The target was holo-[acyl-carrier-protein] synthase from Thermoprotei, an enzyme that attaches phosphopantetheine to acyl carrier protein. The site was largely helical, with adjoining strand and loop residues, and mixed hydrophobic with charged side chains. The binder was a nanobody with three variable loops, CDR1 to CDR3.

Target sequence: MGGRLILGVGVDIESVSRLRNIRASVRERMINRILTDKEKAYCLGRVDPYPCIVARFCVKEAFVKALGIKDSWSIPFRDVEVLGRPPTLSARGKAKEILDKLGAKKIHISLSHTSDYAVAMVIIEG

Starting binder: QVQLQESGGGLVQPGGSLRLSCAASGDVSRILFMGWYRQSPGKQRELVATIFRSVGLDHVYSVKGRFTISRENAKNAWYLQMNSLKPEDTGVYYCHAFSFSLSESWGQGTQVTVSS

Backbone model:
């Protein structure tokens, strides 16, 4: 019986205060481009939504890093969705195509945040 | 820090076209989105077009259908294609970048003048 392989690992840490401090119109456009409708509804329902939002951004950035692709601009943020308790990553569209080409079998994520910072890690197992 | 340099401005007749270029250098891997803003005489700077890292073009309604922002893959360069130019498009055009881990960066601007 063959063993499983780690195909990639990615990590990302981001400042929550930077999201709080940008102009509101820029922040709104950013949130709408990064989050799916379900992620947005979940995060905006919280008393302080910004750690939740930045944590999801961290997962999506860590995912792109774990893929090891040359042009991160080729994967729409909304192709990746982080939902559930504990949170899990689902992929569609271009993200799923790349995962299938890599032979990915399972994706592990972990995320954490404070009011000031969020961090996420993604491991792609084949 | 990201550094931005615009080029391609100039004088053009109404109905003409221009292509503005924005070259980015420095910590470009952290750029989340790029935009073009313009400042017409006596007016405040306004967003013209923006592009997010995750592919997609956003147009502000005042220039929808006439101006297109694009990114050249493998280069850190962004373009604003301006077609069917009108005198009210006259102004200084600024390239703008936002990095999630950095603040905003602005170019020095390039003048576009549309007159007969």

Numbering is sequential along each chain rather than by an antibody scheme, and residues are the binder's unless assigned to the target. Each trial modified the best design so far, called the reference, and was compared with it. All structures and binding effects were computed, not measured, and however plausible they remain predictions.

## Trial 1

For arginine 30 to tryptophan (CDR1), threonine 50 to serine (CDR2) and serine 103 to valine (CDR3), predicted binding was sharply down. No reliable pose emerged. Arg30 had formed salt bridges with target Asp12 and Glu14, whereas the other two residues had only grazed the target. Losing its charge was a plausible but unisolated cause.

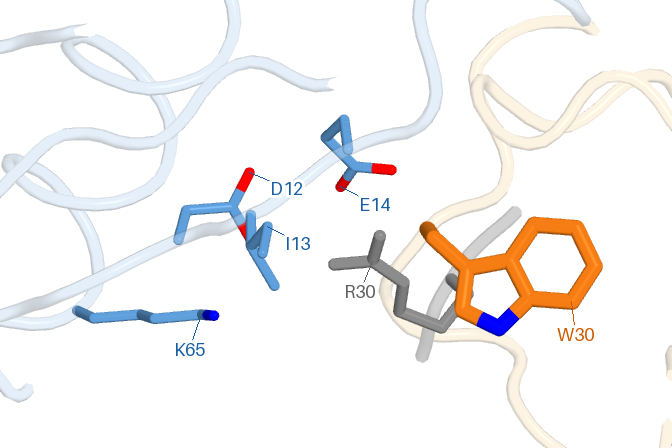
Arginine 30 to tryptophan near target Asp12, Glu14 and Lys65, with the old side chain gray, the new one orange and target residues blue. Only one of the repeated predictions is pictured each time, with dashes for its possible hydrogen bonds; the text follows the consensus of the predictions, so the two can differ.

## Trial 2

Aspartate 58 to glutamate (CDR2), with phenylalanine 100 to methionine and leucine 102 to phenylalanine (CDR3), produced much tighter predicted binding. Leu102 had scarcely reached the target, but Phe102 packed broadly, including against target Leu19, Met30, Val54 and Phe57. Much of this surface had been covered by Phe100, whose replacement lay against target Phe57 and Glu61. Glu58 kept the salt bridge to target Arg33. Fuller hydrophobic burial may explain the gain, and all three substitutions were carried forward.

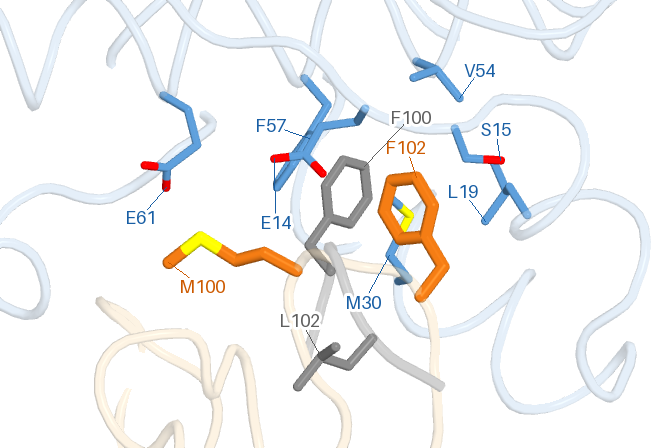
Leucine 102 to phenylalanine and phenylalanine 100 to methionine near target Leu19, Met30 and Phe57, with the old binder laid onto the new pose.

## Trial 3

With phenylalanine 33 to leucine (CDR1), arginine 53 to proline and serine 54 to glycine (both CDR2), estimated affinity was far below that of the reference. Arg53 had paired with target Glu61 and packed against target Ser72, Trp73 and Phe77; proline retained only the tryptophan contact. Gly54 lost serine's hydrogen bonds to the target backbone, and Leu33 no longer reached target Val26. Any of these losses could have contributed.

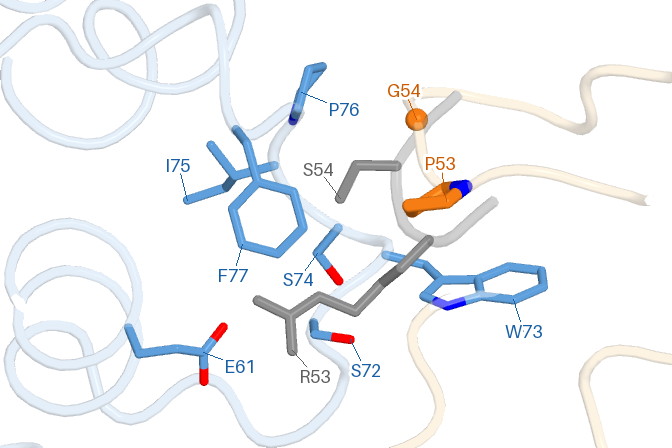
Arginine 53 to proline and serine 54 to glycine near target Glu61, Trp73 and Phe77.

## Trial 4

For isoleucine 31 to glycine and leucine 32 to phenylalanine (CDR1), with glutamate 104 to aspartate (CDR3), predicted binding fell steeply. The complex could not be modelled with confidence, leaving the cause uncertain. A ring may have crowded the space Leu32 occupied against target Phe57 and Phe77, glycine may have loosened the loop, or aspartate may have fallen short of Glu104's partner, target Arg23.

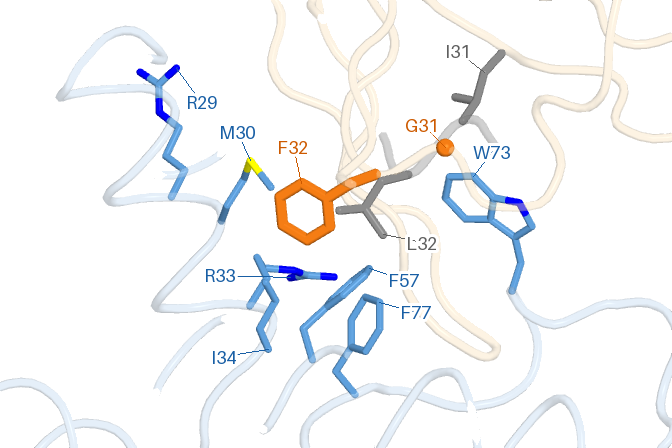
Leucine 32 to phenylalanine and isoleucine 31 to glycine near target Phe57, Trp73 and Phe77.

## Trial 5

Arginine 53 to leucine and serine 54 to alanine, both in CDR2, gave looser predicted binding than the reference. Leu53 packed only on target Trp73 and could not replace the salt bridge to target Glu61. Ala54 lacked the hydroxyl and lost the hydrogen bonds to the backbone of target Ser72, Trp73 and Ile75. The two effects could not be separated.

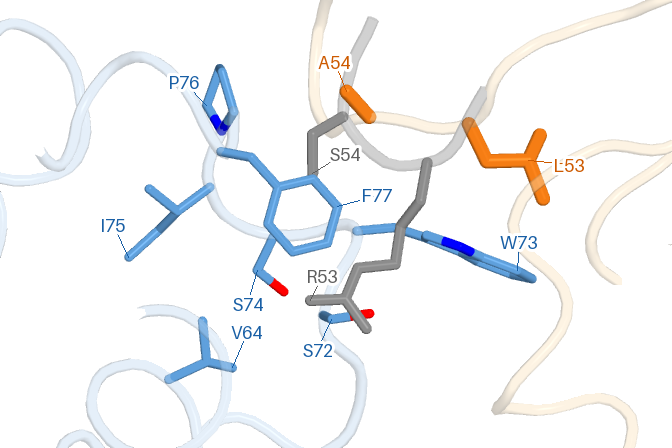
Serine 54 to alanine and arginine 53 to leucine near target Ser72, Trp73 and Pro76.

## Trial 6

The variant with glutamate 58 to tryptophan (CDR2), serine 101 to asparagine and phenylalanine 102 to tyrosine (both CDR3) had a much lower estimated affinity. Trp58 forfeited the salt bridge to target Arg33. Tyr102 hydrogen-bonded to the backbone of target Ser15 but lost target Val54 and Phe57, suggesting that a hydroxyl suited this hydrophobic patch poorly. A backbone hydrogen bond from Asn101 to target Arg18 evidently did not compensate.

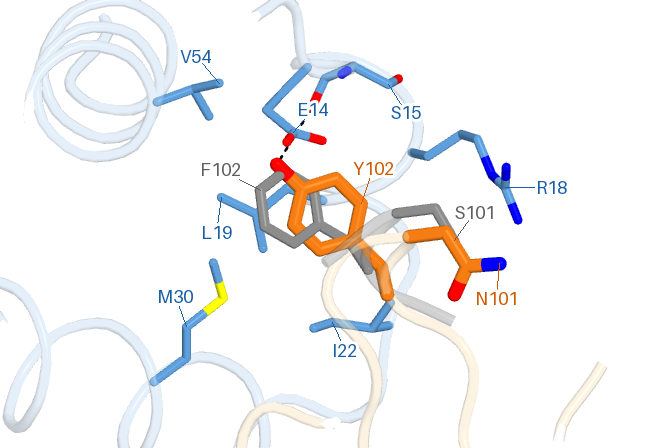
Phenylalanine 102 to tyrosine and serine 101 to asparagine near target Ser15, Arg18 and Val54.

## Trial 7

For serine 54 to glycine (CDR2), with phenylalanine 98 to valine and serine 103 to arginine (CDR3), predicted binding was up. Gly54 exchanged serine's contacts for a backbone-to-backbone hydrogen bond with target Trp73. Val98 kept target Val26 and Met30, while Glu104 took over packing on target Ile22. Arg103 added contact with target Arg18 despite their like charges.

All three substitutions entered the reference, with none individually credited. Since glycine was tolerated here, the loss in trial 3 more probably arose at position 53 or 33.

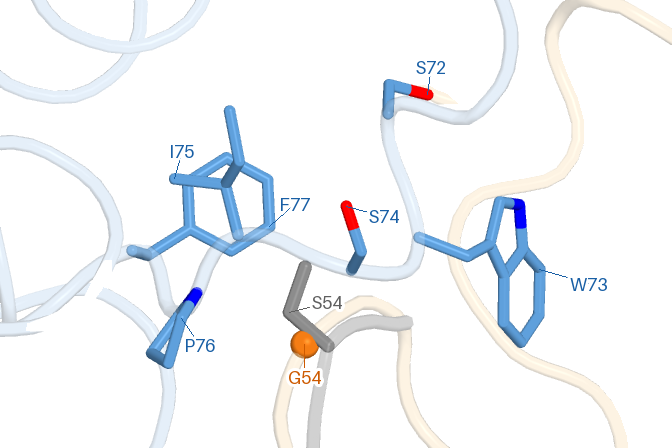
Serine 54 to glycine near target Ser72, Trp73 and Ile75.

## Trial 8

Leucine 32 to alanine (CDR1), isoleucine 51 to proline (CDR2) and glutamate 104 to serine (CDR3) produced far looser predicted binding. Ala32 gained a backbone hydrogen bond to target Arg33 but gave up packing on target Met30, Phe57 and Phe77. Pro51 lost target Trp73, and Ser104 lost the salt bridge to target Arg23. The pose shifted, perhaps because several separate supports disappeared together.

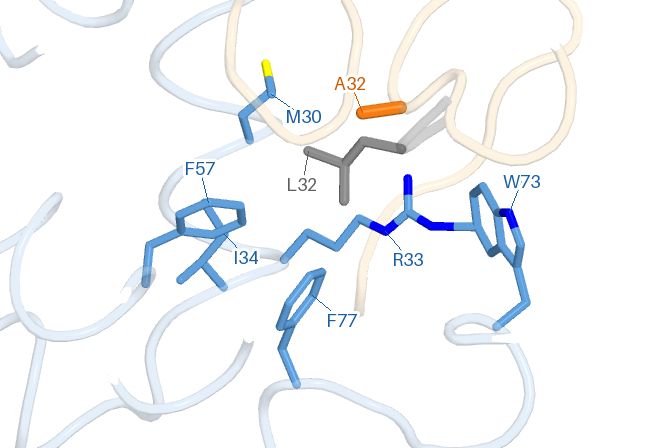
Leucine 32 to alanine near target Met30, Phe57 and Phe77.

## Trial 9

With serine 101 to leucine and arginine 103 to tyrosine in CDR3, affinity was estimated to be below that of the reference. The local contacts did not explain this: Leu101 added packing on target Glu14 and Ser15, and Tyr103 replaced a like-charge pairing with a hydrogen bond to target Arg18. The cost may have lain in CDR1, where Arg30 lost its salt bridge to target Glu14 and Leu32 lost target Met30 and Phe77.

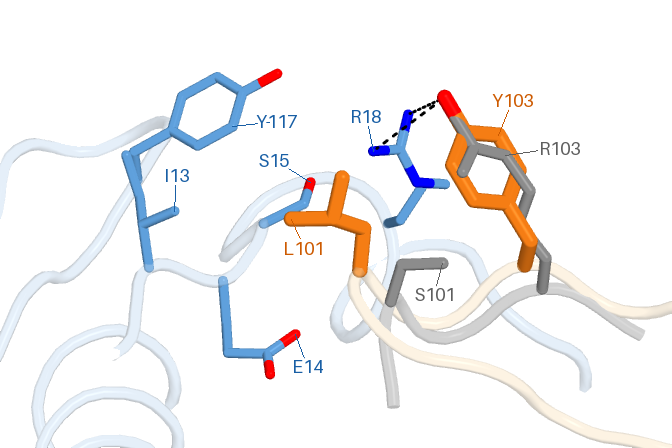
Serine 101 to leucine and arginine 103 to tyrosine near target Glu14, Ser15 and Arg18.

## Trial 10

For isoleucine 31 to tyrosine (CDR1) and arginine 53 to glycine (CDR2), predicted binding was down. Position 31, previously marginal, gained a backbone hydrogen bond to target Trp73. Gly53, however, lost both arginine's packing and its salt bridge to target Glu61, probably the larger effect. Arg30 also parted from target Glu14.

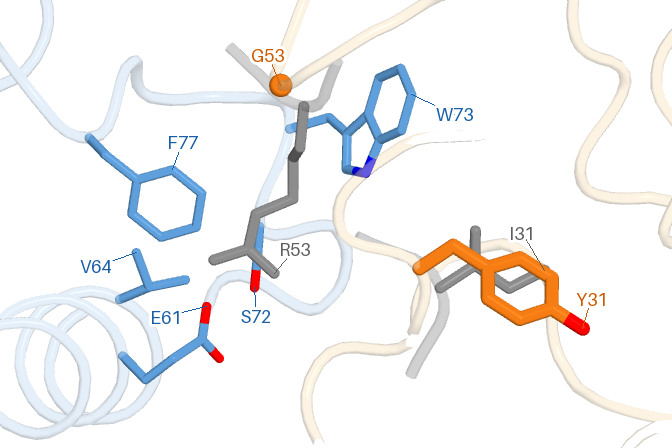
Arginine 53 to glycine and isoleucine 31 to tyrosine near target Glu61, Trp73 and Phe77.

## Trial 11

Arginine 30 to isoleucine and leucine 32 to arginine (CDR1), with glutamate 58 to tyrosine (CDR2), gave much looser predicted binding. Ile30 and Tyr58 could not sustain the salt bridges to target Glu14 and Arg33, respectively. Arg32 paired with target Glu61, but it also approached the like-charged target Lys65 and abandoned target Met30 and Phe77, apparently a poor exchange.

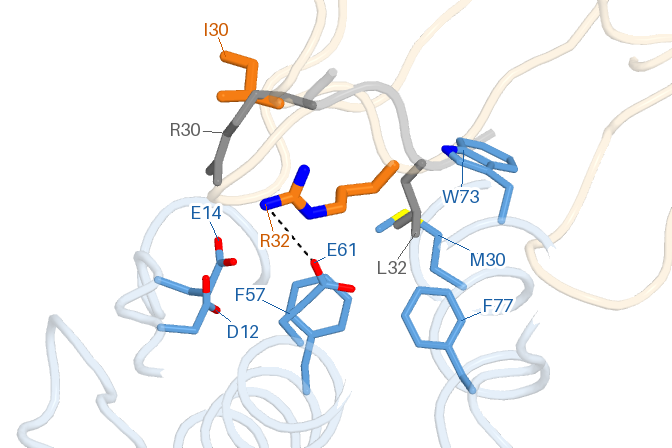
Leucine 32 to arginine and arginine 30 to isoleucine near target Glu14, Phe57 and Glu61.

## Trial 12

The variant with phenylalanine 33 to tyrosine (CDR1), arginine 103 to threonine and glutamate 104 to methionine (both CDR3) had a lower estimated affinity. Tyr33 traded packing on target Val26, Arg29 and Met30 for a hydrogen bond to that arginine. Thr103 still packed on target Arg18. Met104 lay against target Ile22 and Val26 but lost the salt bridge to target Arg23, which also lost its hydrogen bond with framework Tyr37. Leaving this charge unpaired may have been costly.

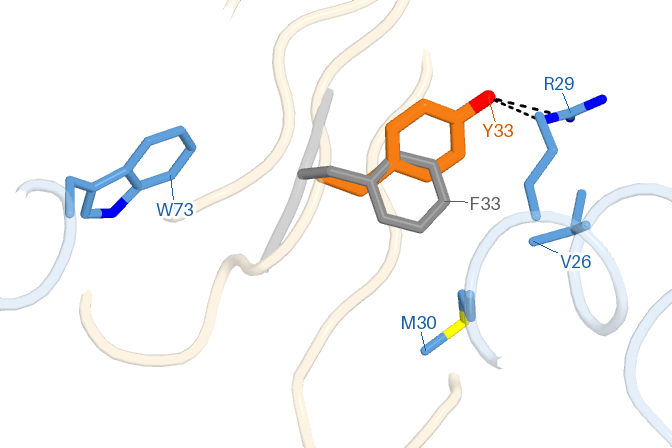
Phenylalanine 33 to tyrosine near target Val26, Arg29 and Met30.

## Trial 13

For leucine 32 to isoleucine (CDR1), valine 55 to tyrosine (CDR2) and serine 101 to aspartate (CDR3), predicted binding was essentially flat. Ile32, similar in size and character to leucine, lost target Met30 but kept target Phe57 and Phe77. Tyr55 extended its packing from target Arg33 to Pro76 and Arg78, while Asp101 preserved the backbone hydrogen bond to target Arg18. Gains and losses may have cancelled, and the reference was retained.

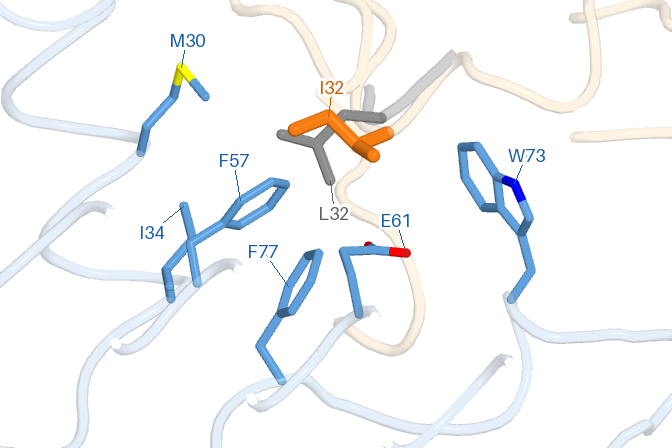
Leucine 32 to isoleucine near target Met30, Phe57 and Phe77.

## Trial 14

Isoleucine 31 to proline (CDR1), arginine 53 to leucine (CDR2) and serine 101 to threonine (CDR3) produced looser predicted binding. Pro31 packed on target Trp73, and Thr101 kept its backbone hydrogen bond. This time Leu53 reproduced arginine's packing and lacked only the salt bridge to target Glu61, suggesting that the charge itself mattered. Arg30's simultaneous loss of target Glu14 qualified that inference.

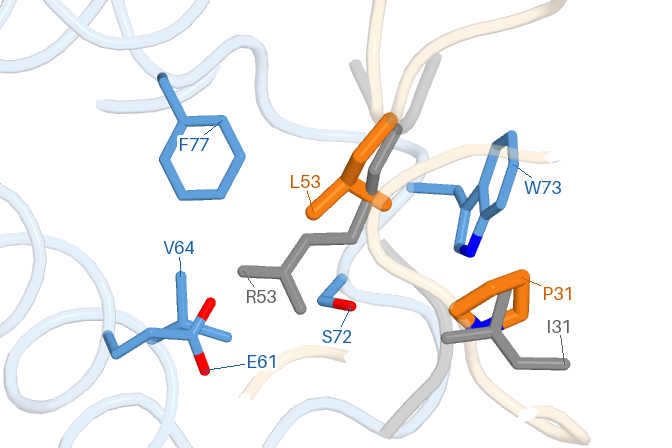
Arginine 53 to leucine and isoleucine 31 to proline near target Glu61, Trp73 and Phe77.

## Trial 15

With leucine 32 to aspartate (CDR1) and phenylalanine 52 to tryptophan (CDR2), estimated affinity was lower than that of the reference. Asp32 made only glancing contact where leucine had packed, consistent with a carboxylate being ill suited to a hydrophobic surface. The bulkier Trp52 kept target Met30 and Arg33 and reached target Arg29, but lost target Ile34 and Phe77.

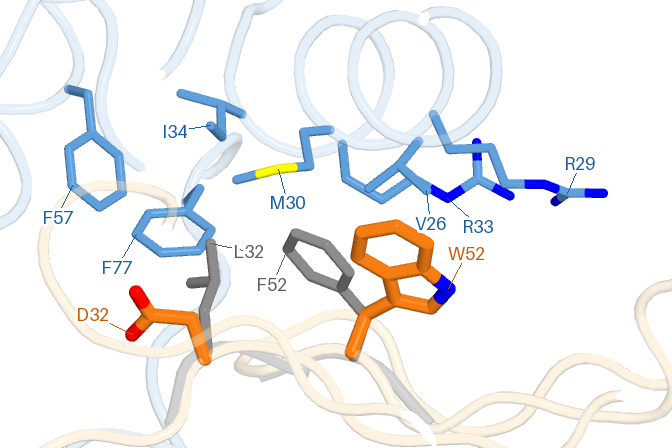
Phenylalanine 52 to tryptophan and leucine 32 to aspartate near target Met30, Ile34 and Phe77.

## Trial 16

For isoleucine 31 to leucine and phenylalanine 33 to methionine in CDR1, predicted binding was up. The contacts offered little explanation. Leu31, like isoleucine, only brushed target Trp73, and Met33 kept target Arg29 while losing target Val26 and Met30. Elsewhere, Glu104 added packing on target Arg23. Both substitutions were kept.

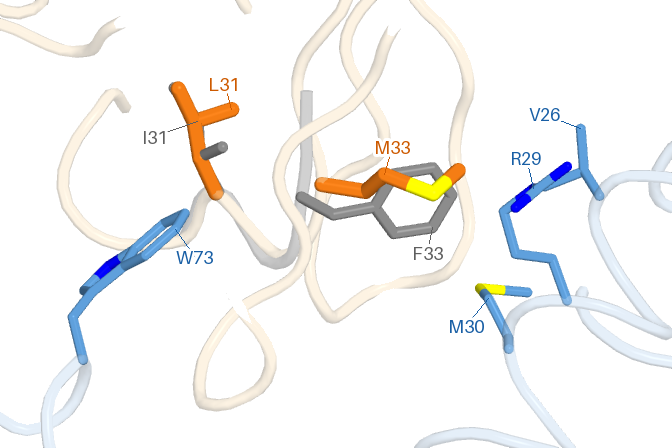
Phenylalanine 33 to methionine and isoleucine 31 to leucine near target Val26, Arg29 and Trp73.

## Final design and target preferences

The best design combined the substitutions from trials 2, 7 and 16. It had a confidently modelled interface and was predicted to bind far better than the starting nanobody.

Final binder: QVQLQESGGGLVQPGGSLRLSCAASGDVSRLLMMGWYRQSPGKQRELVATIFRGVGLEHVYSVKGRFTISRENAKNAWYLQMNSLKPEDTGVYYCHAVSMSFRESWGQGTQVTVSS

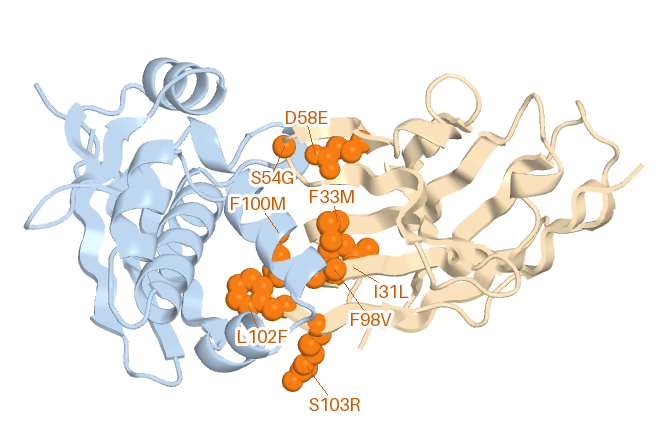
The final complex, with the target pale blue, the binder pale orange and side chains that differ from the start as orange spheres.

Because substitutions were always combined, preferences at single positions remained inferences. The predictions favored a hydrophobic core: Phe102 against target Leu19, Met30, Val54 and Phe57; Met100 beside target Phe57; leucine or isoleucine at 32 against target Phe57 and Phe77; and Phe52 against target Met30, Ile34 and Phe77. Target Trp73 was served by packing from Ile51 and Arg53 and by the backbone of Gly54.

Around this core, they favored complementary charges: Arg30 for target Glu14, Arg53 for target Glu61, an acid at 58 for target Arg33, and Glu104 for target Arg23. Positions 31, 33, 55 and 103 appeared to allow some variation, as did 101, which bonded mainly through its backbone.

The predictions argued against removing any of those four charges, placing a small, aromatic or charged residue at 32, or adding a hydroxyl to the ring at 102. New peripheral contacts generally did not make up for lost salt bridges or core packing.